User: The target is H/ACA ribonucleoprotein complex subunit 2 from Perkinsus.

Target sequence: MSDTEAPTATTTLYVSPIADPLMGGKLNARAMKLVKKAATTKCLRRGVPEVLKAIRKGQKGMILLAADVYPVDVIAHVPAYCEKNGIPYAYVPSRQALGTACQTKRAASVVLVIQPKDDSTYTKTYEQVLLLKNK

Starting minibinder: DDEEELDFYFEIFDLIEKILKKLKKEAKGKSKKALEIVEYIEEFVDYIFLIMFTEILDLLEKLEEKENQ

This is the structural model for those sequences.
């Protein structure tokens, strides 16, 4: 009988973004503040149908995705689409946190923050999130 | 065609969102249990919408490719 070593390659560790308290900590705080400000001024699209309608219309803005949506492969195309089309995006740790930032009891898996205009109250926060997501 | 398919998906989204809105409005006026049931239905619908999200993005990409050719 041949001696069979376990055919173990180094497996890619799956680490939930929620389980890494340093991953996106500054980004998450700014993103939640941004979502809250955008929701208050009605410059937020919340949920898949509204986000898709905005994308179809060519609405410019930033997409925020909840990282605790399972299975993750279901939404793997969203980052690829965003990169292909020049749409800024970032992950946030949970559906519940994102929903709370939208000022609603309903959890949110995806939102679009409309690109601010000159007099938007959330312009500075939007730019801060753009800087942090690119680090 | 792909444009008609995309319109059909958005018609379905509109219909489903209207139904949920009516259900939630009526449940608010009846009981806490009725509202909880509607909120569970909303969670299920949100999950189905996520599954459809990638399919519809693929369709949008196809339409953009046709326009660029």
């Amino acid at each position: 009988m041949s001696d069979t070593e376990a055919p173990t390659a180094t497996t890619t560790l799956y680490v939930s973004p929620i389980a890494d308290p340093l991953m996106g900590g500054k980004l998450n705080a700014r993103a939640m503040k941004l979502v809250k400000k955008a929701a208050t001024t009605k410059c937020l699209r919340r949920g898949v149908p509204e986000v898709l309608k905005a994308i179809r219309k060519g609405q410019k803005g930033m997409i925020l995705l909840a990282a605790d949506v399972y299975p993750v492969d279901v939404i793997a195309h969203v980052p690829a689409y965003c990169e292909k089309n020049g749409i800024p995006y970032a992950y946030v740790p949970s559906r519940q946190a994102l929903g709370t930032a939208c000022q609603t009891k309903r959890a949110a898996s995806v939102v679009l923050v409309i690109q601010p205009k000159d007099d938007s109250t959330y312009t500075k926060t939007y730019e801060q999130v753009l800087l942090l997501k690119n680090k | 065609d792909d444009e008609e398919e995309l319109d059909f998906y958005f018609e379905i989204f509109d219909l489903i969102e209207k139904i949920l809105k009516k259900l939630k409005k009526e449940a608010k006026g009846k009981s806490k249990k009725a509202l909880e049931i509607v909120e569970y239905i909303e969670e299920f619908v949100d999950y189905i919408f996520l599954i459809m999200f990638t399919e519809i993005l693929d369709l949008l990409e196809k339409l953009e490719e046709k326009e660029n050719q």

All structures and binding effects here are computed predictions, not measurements. What does F13->W/Y47->D do to the binder?

Expert: This mutant scores below the starting design. W13 keeps phenylalanine's packing on target P49 and L52. D47 forms a salt bridge with target R95, but binder E43 loses its own, so the new acid may merely displace an existing partner.

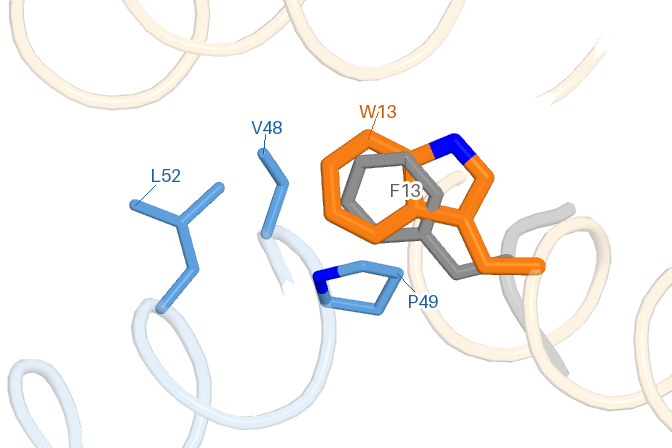
F13->W beside target V48, P49 and L52, with the old side chain gray, the new one orange and target residues blue. In every panel, a dashed line is a polar contact in that particular model; a bond that most other predictions lack is treated as absent in the text.

User: What about D46->A/L57->I?

Expert: The pair is predicted to destabilize the complex. Alanine removes the salt bridge to target R106, while I57 exchanges target V78 for H77. Either substitution could be responsible.

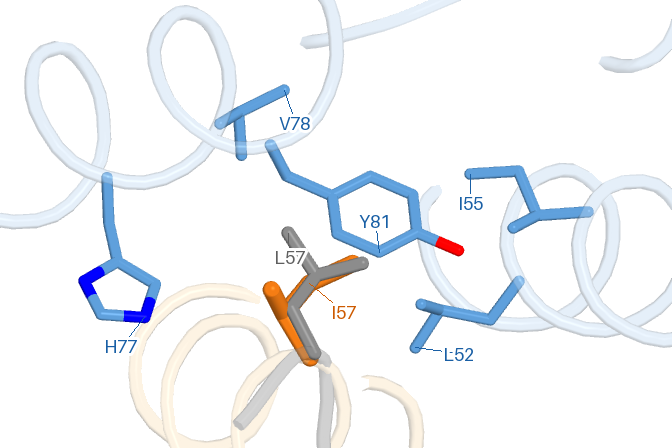
L57->I among target L52, H77, V78 and Y81.

User: And E43->R/D46->Y?

Expert: It scores far below the incumbent, with no reliable binding pose. The original acids pair with target R95 and R106, so losing both and adding a positive charge probably suits this basic patch poorly.

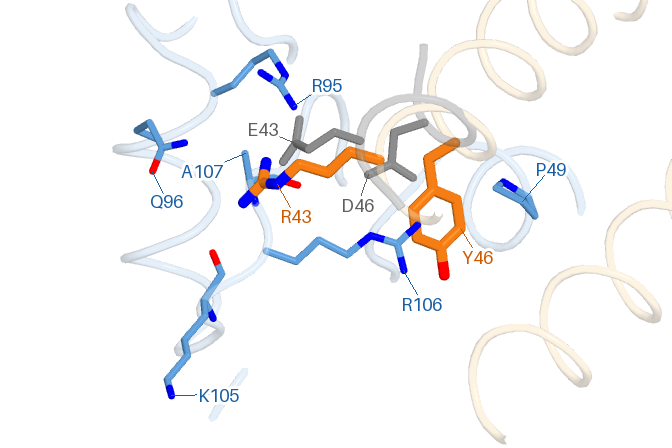
E43->R/D46->Y overlaid on the earlier pose, near target R95 and R106.

User: How does E42->I/T54->E fare?

Expert: It scores below the incumbent. I42 still lies against target R106 but cannot pair with its charge. E54 hydrogen-bonds to target H77 while giving up V74, and binder E3 loses its salt bridge to target R56.

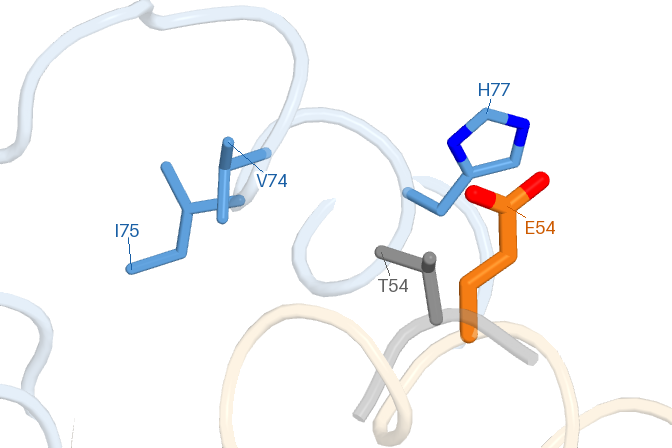
T54->E beside target V74, I75 and H77.

User: What happens with L6->V/E42->K?

Expert: These substitutions are predicted to destabilize the complex. V6 preserves the contact with target R56. K42 puts a positive charge beside target R106 in place of a salt bridge, making repulsion a plausible cause.

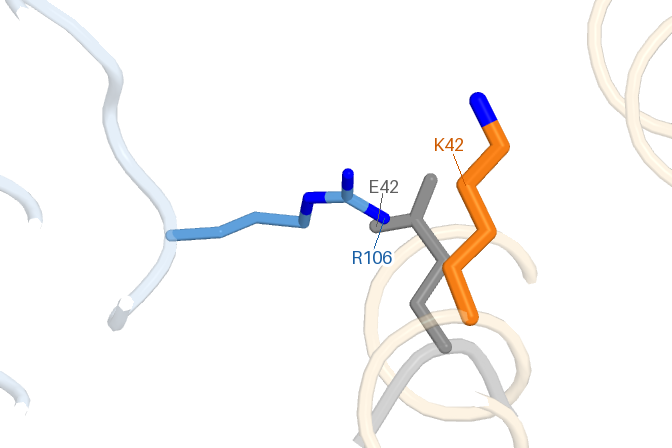
E42->K next to target R106.

User: And E43->Y/L57->I?

Expert: This mutant scores below the incumbent. Tyrosine rests against target R95 without glutamate's ionic attraction, and I57 no longer reaches target V78. Binder F53 also loses target V110, and binder E65 its bridge to target K84.

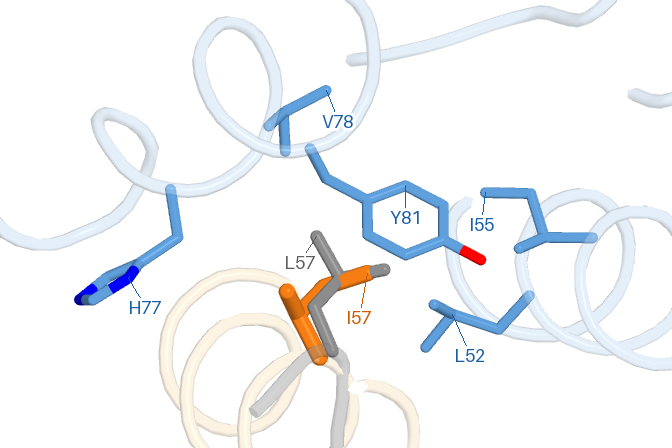
L57->I with target L52, V78 and Y81.

User: What does K21->E/L63->I do?

Expert: It scores above the starting design and becomes the incumbent, so both substitutions carry forward. Neither position touches the target consistently, before or after, so their contacts do not explain the gain. A more negative binder might suit the target's basic residues.

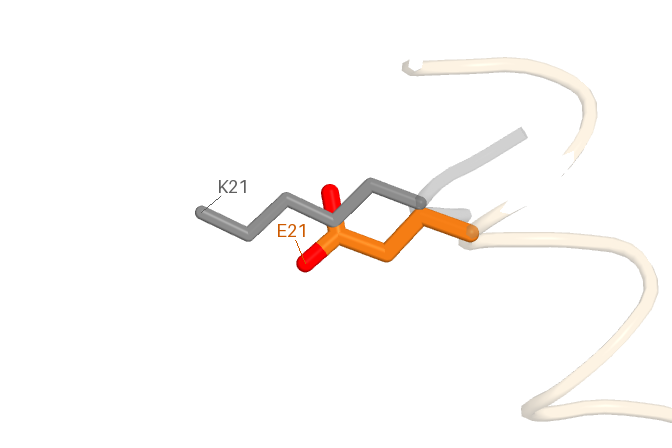
K21->E, with no target residue near enough to show.

User: How about D46->G/L50->G?

Expert: This is predicted to destabilize the complex greatly, and the binder cannot be placed with confidence. It removes the acid facing target R106 and the leucine covering target V69, V74 and S109. Glycines may also loosen the second helix.

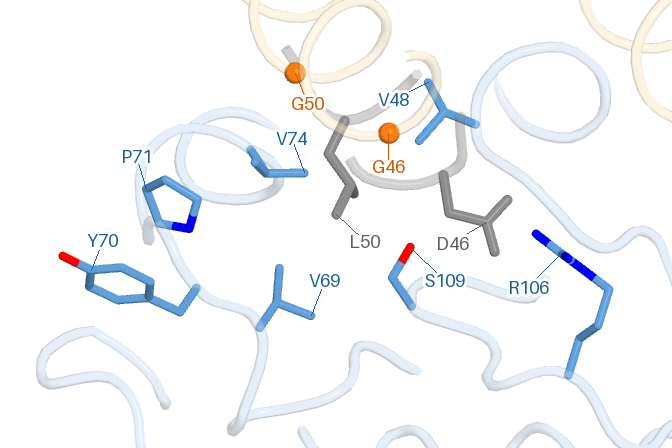
D46->G/L50->G near target V69, V74, R106 and S109.

User: And E42->I/F53->L?

Expert: The mutant scores far below the incumbent and lacks a dependable pose. Binder F53 sits among hydrophobic target residues V48, L52, V78 and V110. Leucine may fill that pocket less well, though I42 could share the blame.

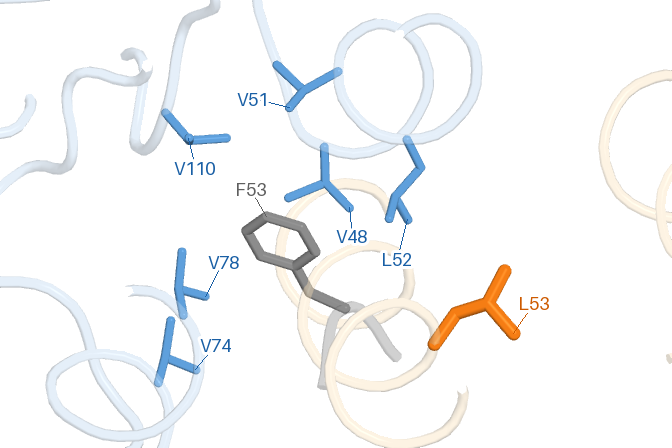
F53->L superimposed on the earlier pose, among target V48, L52, V78 and V110.

User: What comes of D46->A/F53->S?

Expert: It scores below the incumbent. Serine only grazes the hydrophobic pocket, and target R106 loses its salt bridges to binder D46 and E17. The contacts leave unclear why this costs less than the preceding mutant.

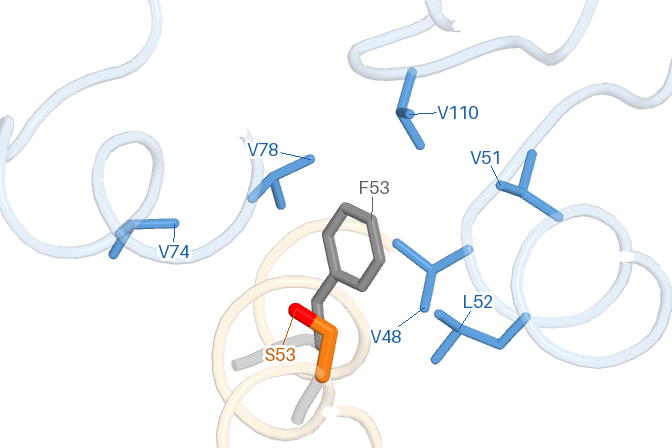
F53->S facing target V48, L52, V78 and V110.

User: What about D46->E/F49->I?

Expert: Together they are predicted to destabilize the complex. I49 retains target V48 and P49. E46 hydrogen-bonds to target S109 instead of pairing with R106, and binder E17 loses that arginine too. Side-chain length may therefore matter at 46, alongside charge.

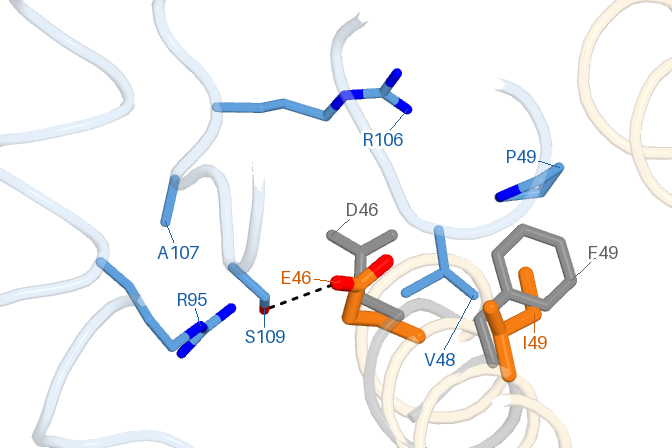
D46->E/F49->I beside target V48, P49, R106 and S109.

User: And E17->S/F53->Y?

Expert: This scores far below the incumbent, with no trustworthy bound arrangement. Serine removes an acid that pairs with target R106, and tyrosine would bring a hydroxyl into a nonpolar pocket. Both are plausible costs.

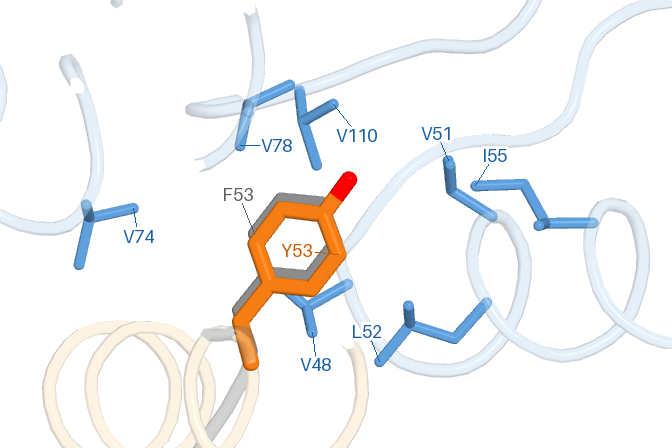
F53->Y among target V48, L52, V78 and V110.

User: How does F10->L/F13->M compare?

Expert: It is predicted to stabilize the complex and becomes the incumbent. On the first helix, L10 keeps target L52 and K53, while M13 adds target V48 to P49 and L52. Binder D46 also gains a bridge to target R95. Flexible methionine may fit this surface better than a ring, but neither substitution appears alone.

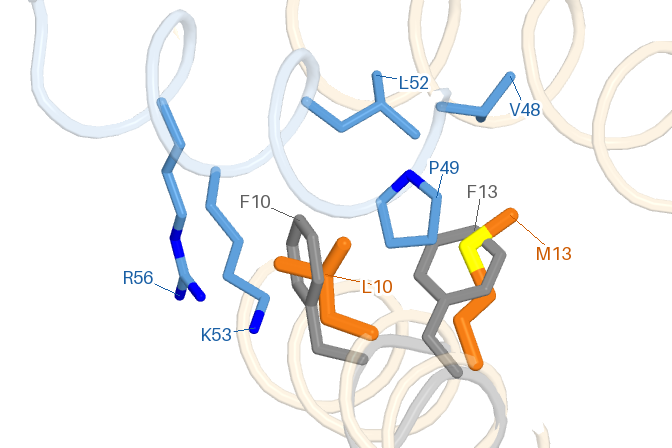
F10->L/F13->M against target V48, P49, L52 and K53.

User: What of E42->R/L57->I?

Expert: The mutant scores far below the incumbent. R42 brings a like charge close to target R106, and I57 keeps Y81 but loses target L52, H77 and V78. Binder D46 also loses target R95. Repulsion and thinner packing probably combine.

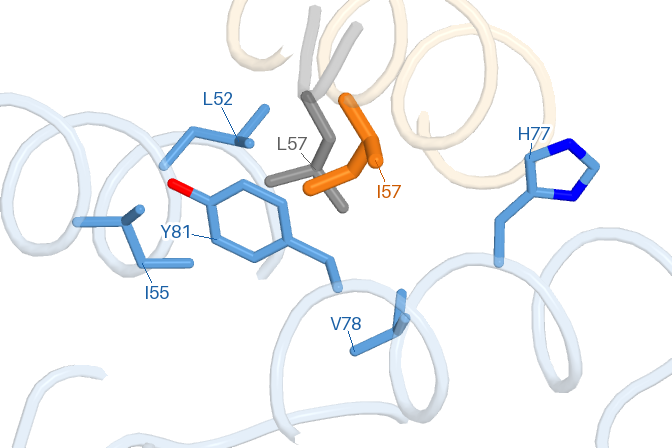
L57->I near target L52, H77, V78 and Y81.

User: And E43->L/E64->I?

Expert: These are predicted to destabilize the complex. L43 merely brushes target R95, which loses its bridges to binder positions 43 and 46. Position 64 hardly touches the target either way, so removing the acid at 43 is the likelier cause.

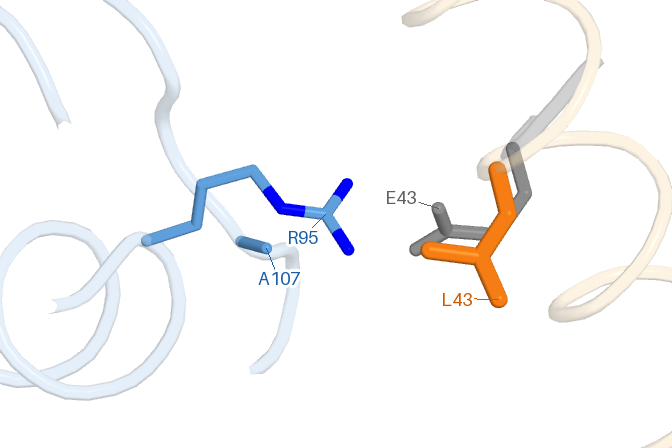
E43->L beside target R95 and A107.

User: What does F49->A/F53->D give?

Expert: It scores far below the incumbent, and no convincing pose emerges. Alanine removes the ring covering target V48 and P49, while aspartate would bury a charge in the hydrophobic pocket, which is usually costly.

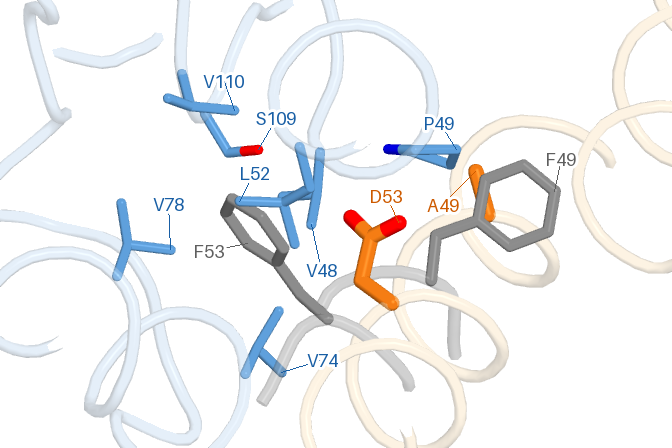
F49->A/F53->D with target V48, P49, L52 and V78.

User: How about E3->A/L50->R?

Expert: It scores below the incumbent. A3 gives up the salt bridge to target R56. R50 hydrogen-bonds to target S109 and the backbone of Y70, but sits near target R95, where repulsion may offset those bonds.

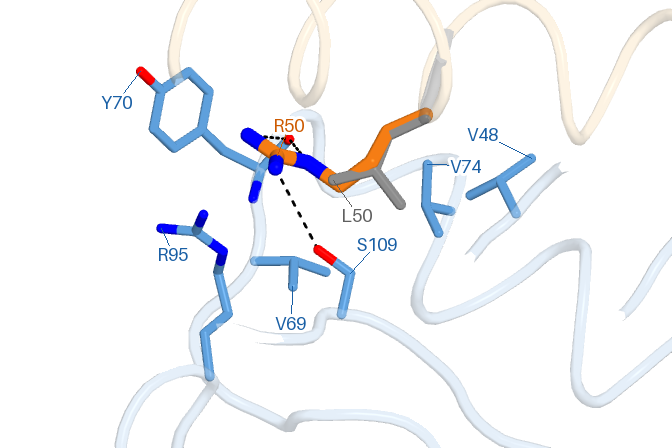
L50->R among target V69, Y70, R95 and S109.

User: Which design is best overall, and what does this target want?

Expert: The predicted best carries F10->L/F13->M/K21->E/L63->I and scores above the start, with a confidently modeled interface.

Final sequence: DDEEELDFYLEIMDLIEKILEKLKKEAKGKSKKALEIVEYIEEFVDYIFLIMFTEILDLLEKIEEKENQ

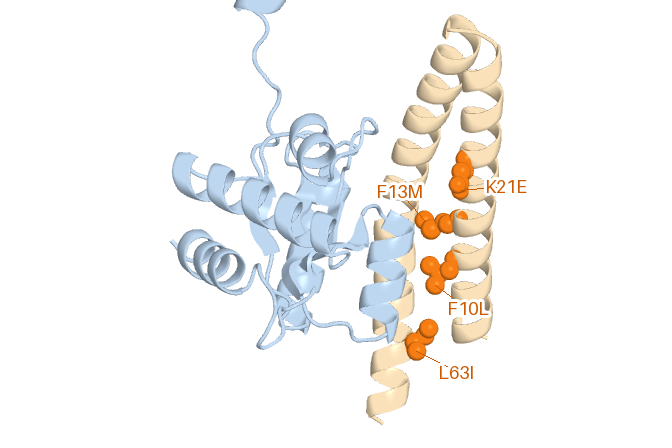
The whole final complex, with the target pale blue, the binder pale orange and side chains that differ from the start as orange spheres.

The predictions favor a hydrophobic center on the binder's second helix: F53 in the target pocket of V48, L52, V78 and V110, flanked by binder F49, L50 and L57. On the first helix, they favor L10 and M13 together over the original phenylalanines.

Around that center, they favor acids facing the target's basic residues: binder E43 and D46 at target R95, D46 and E17 at target R106, and E3 and D7 at target R56.

They disfavor removing the acids facing R95 and R106, adding positive charge at binder 42, 43 or 50, placing isoleucine at 57, or replacing F53 with something smaller or more polar. Because every mutant carries paired substitutions, each single-position preference remains an inference.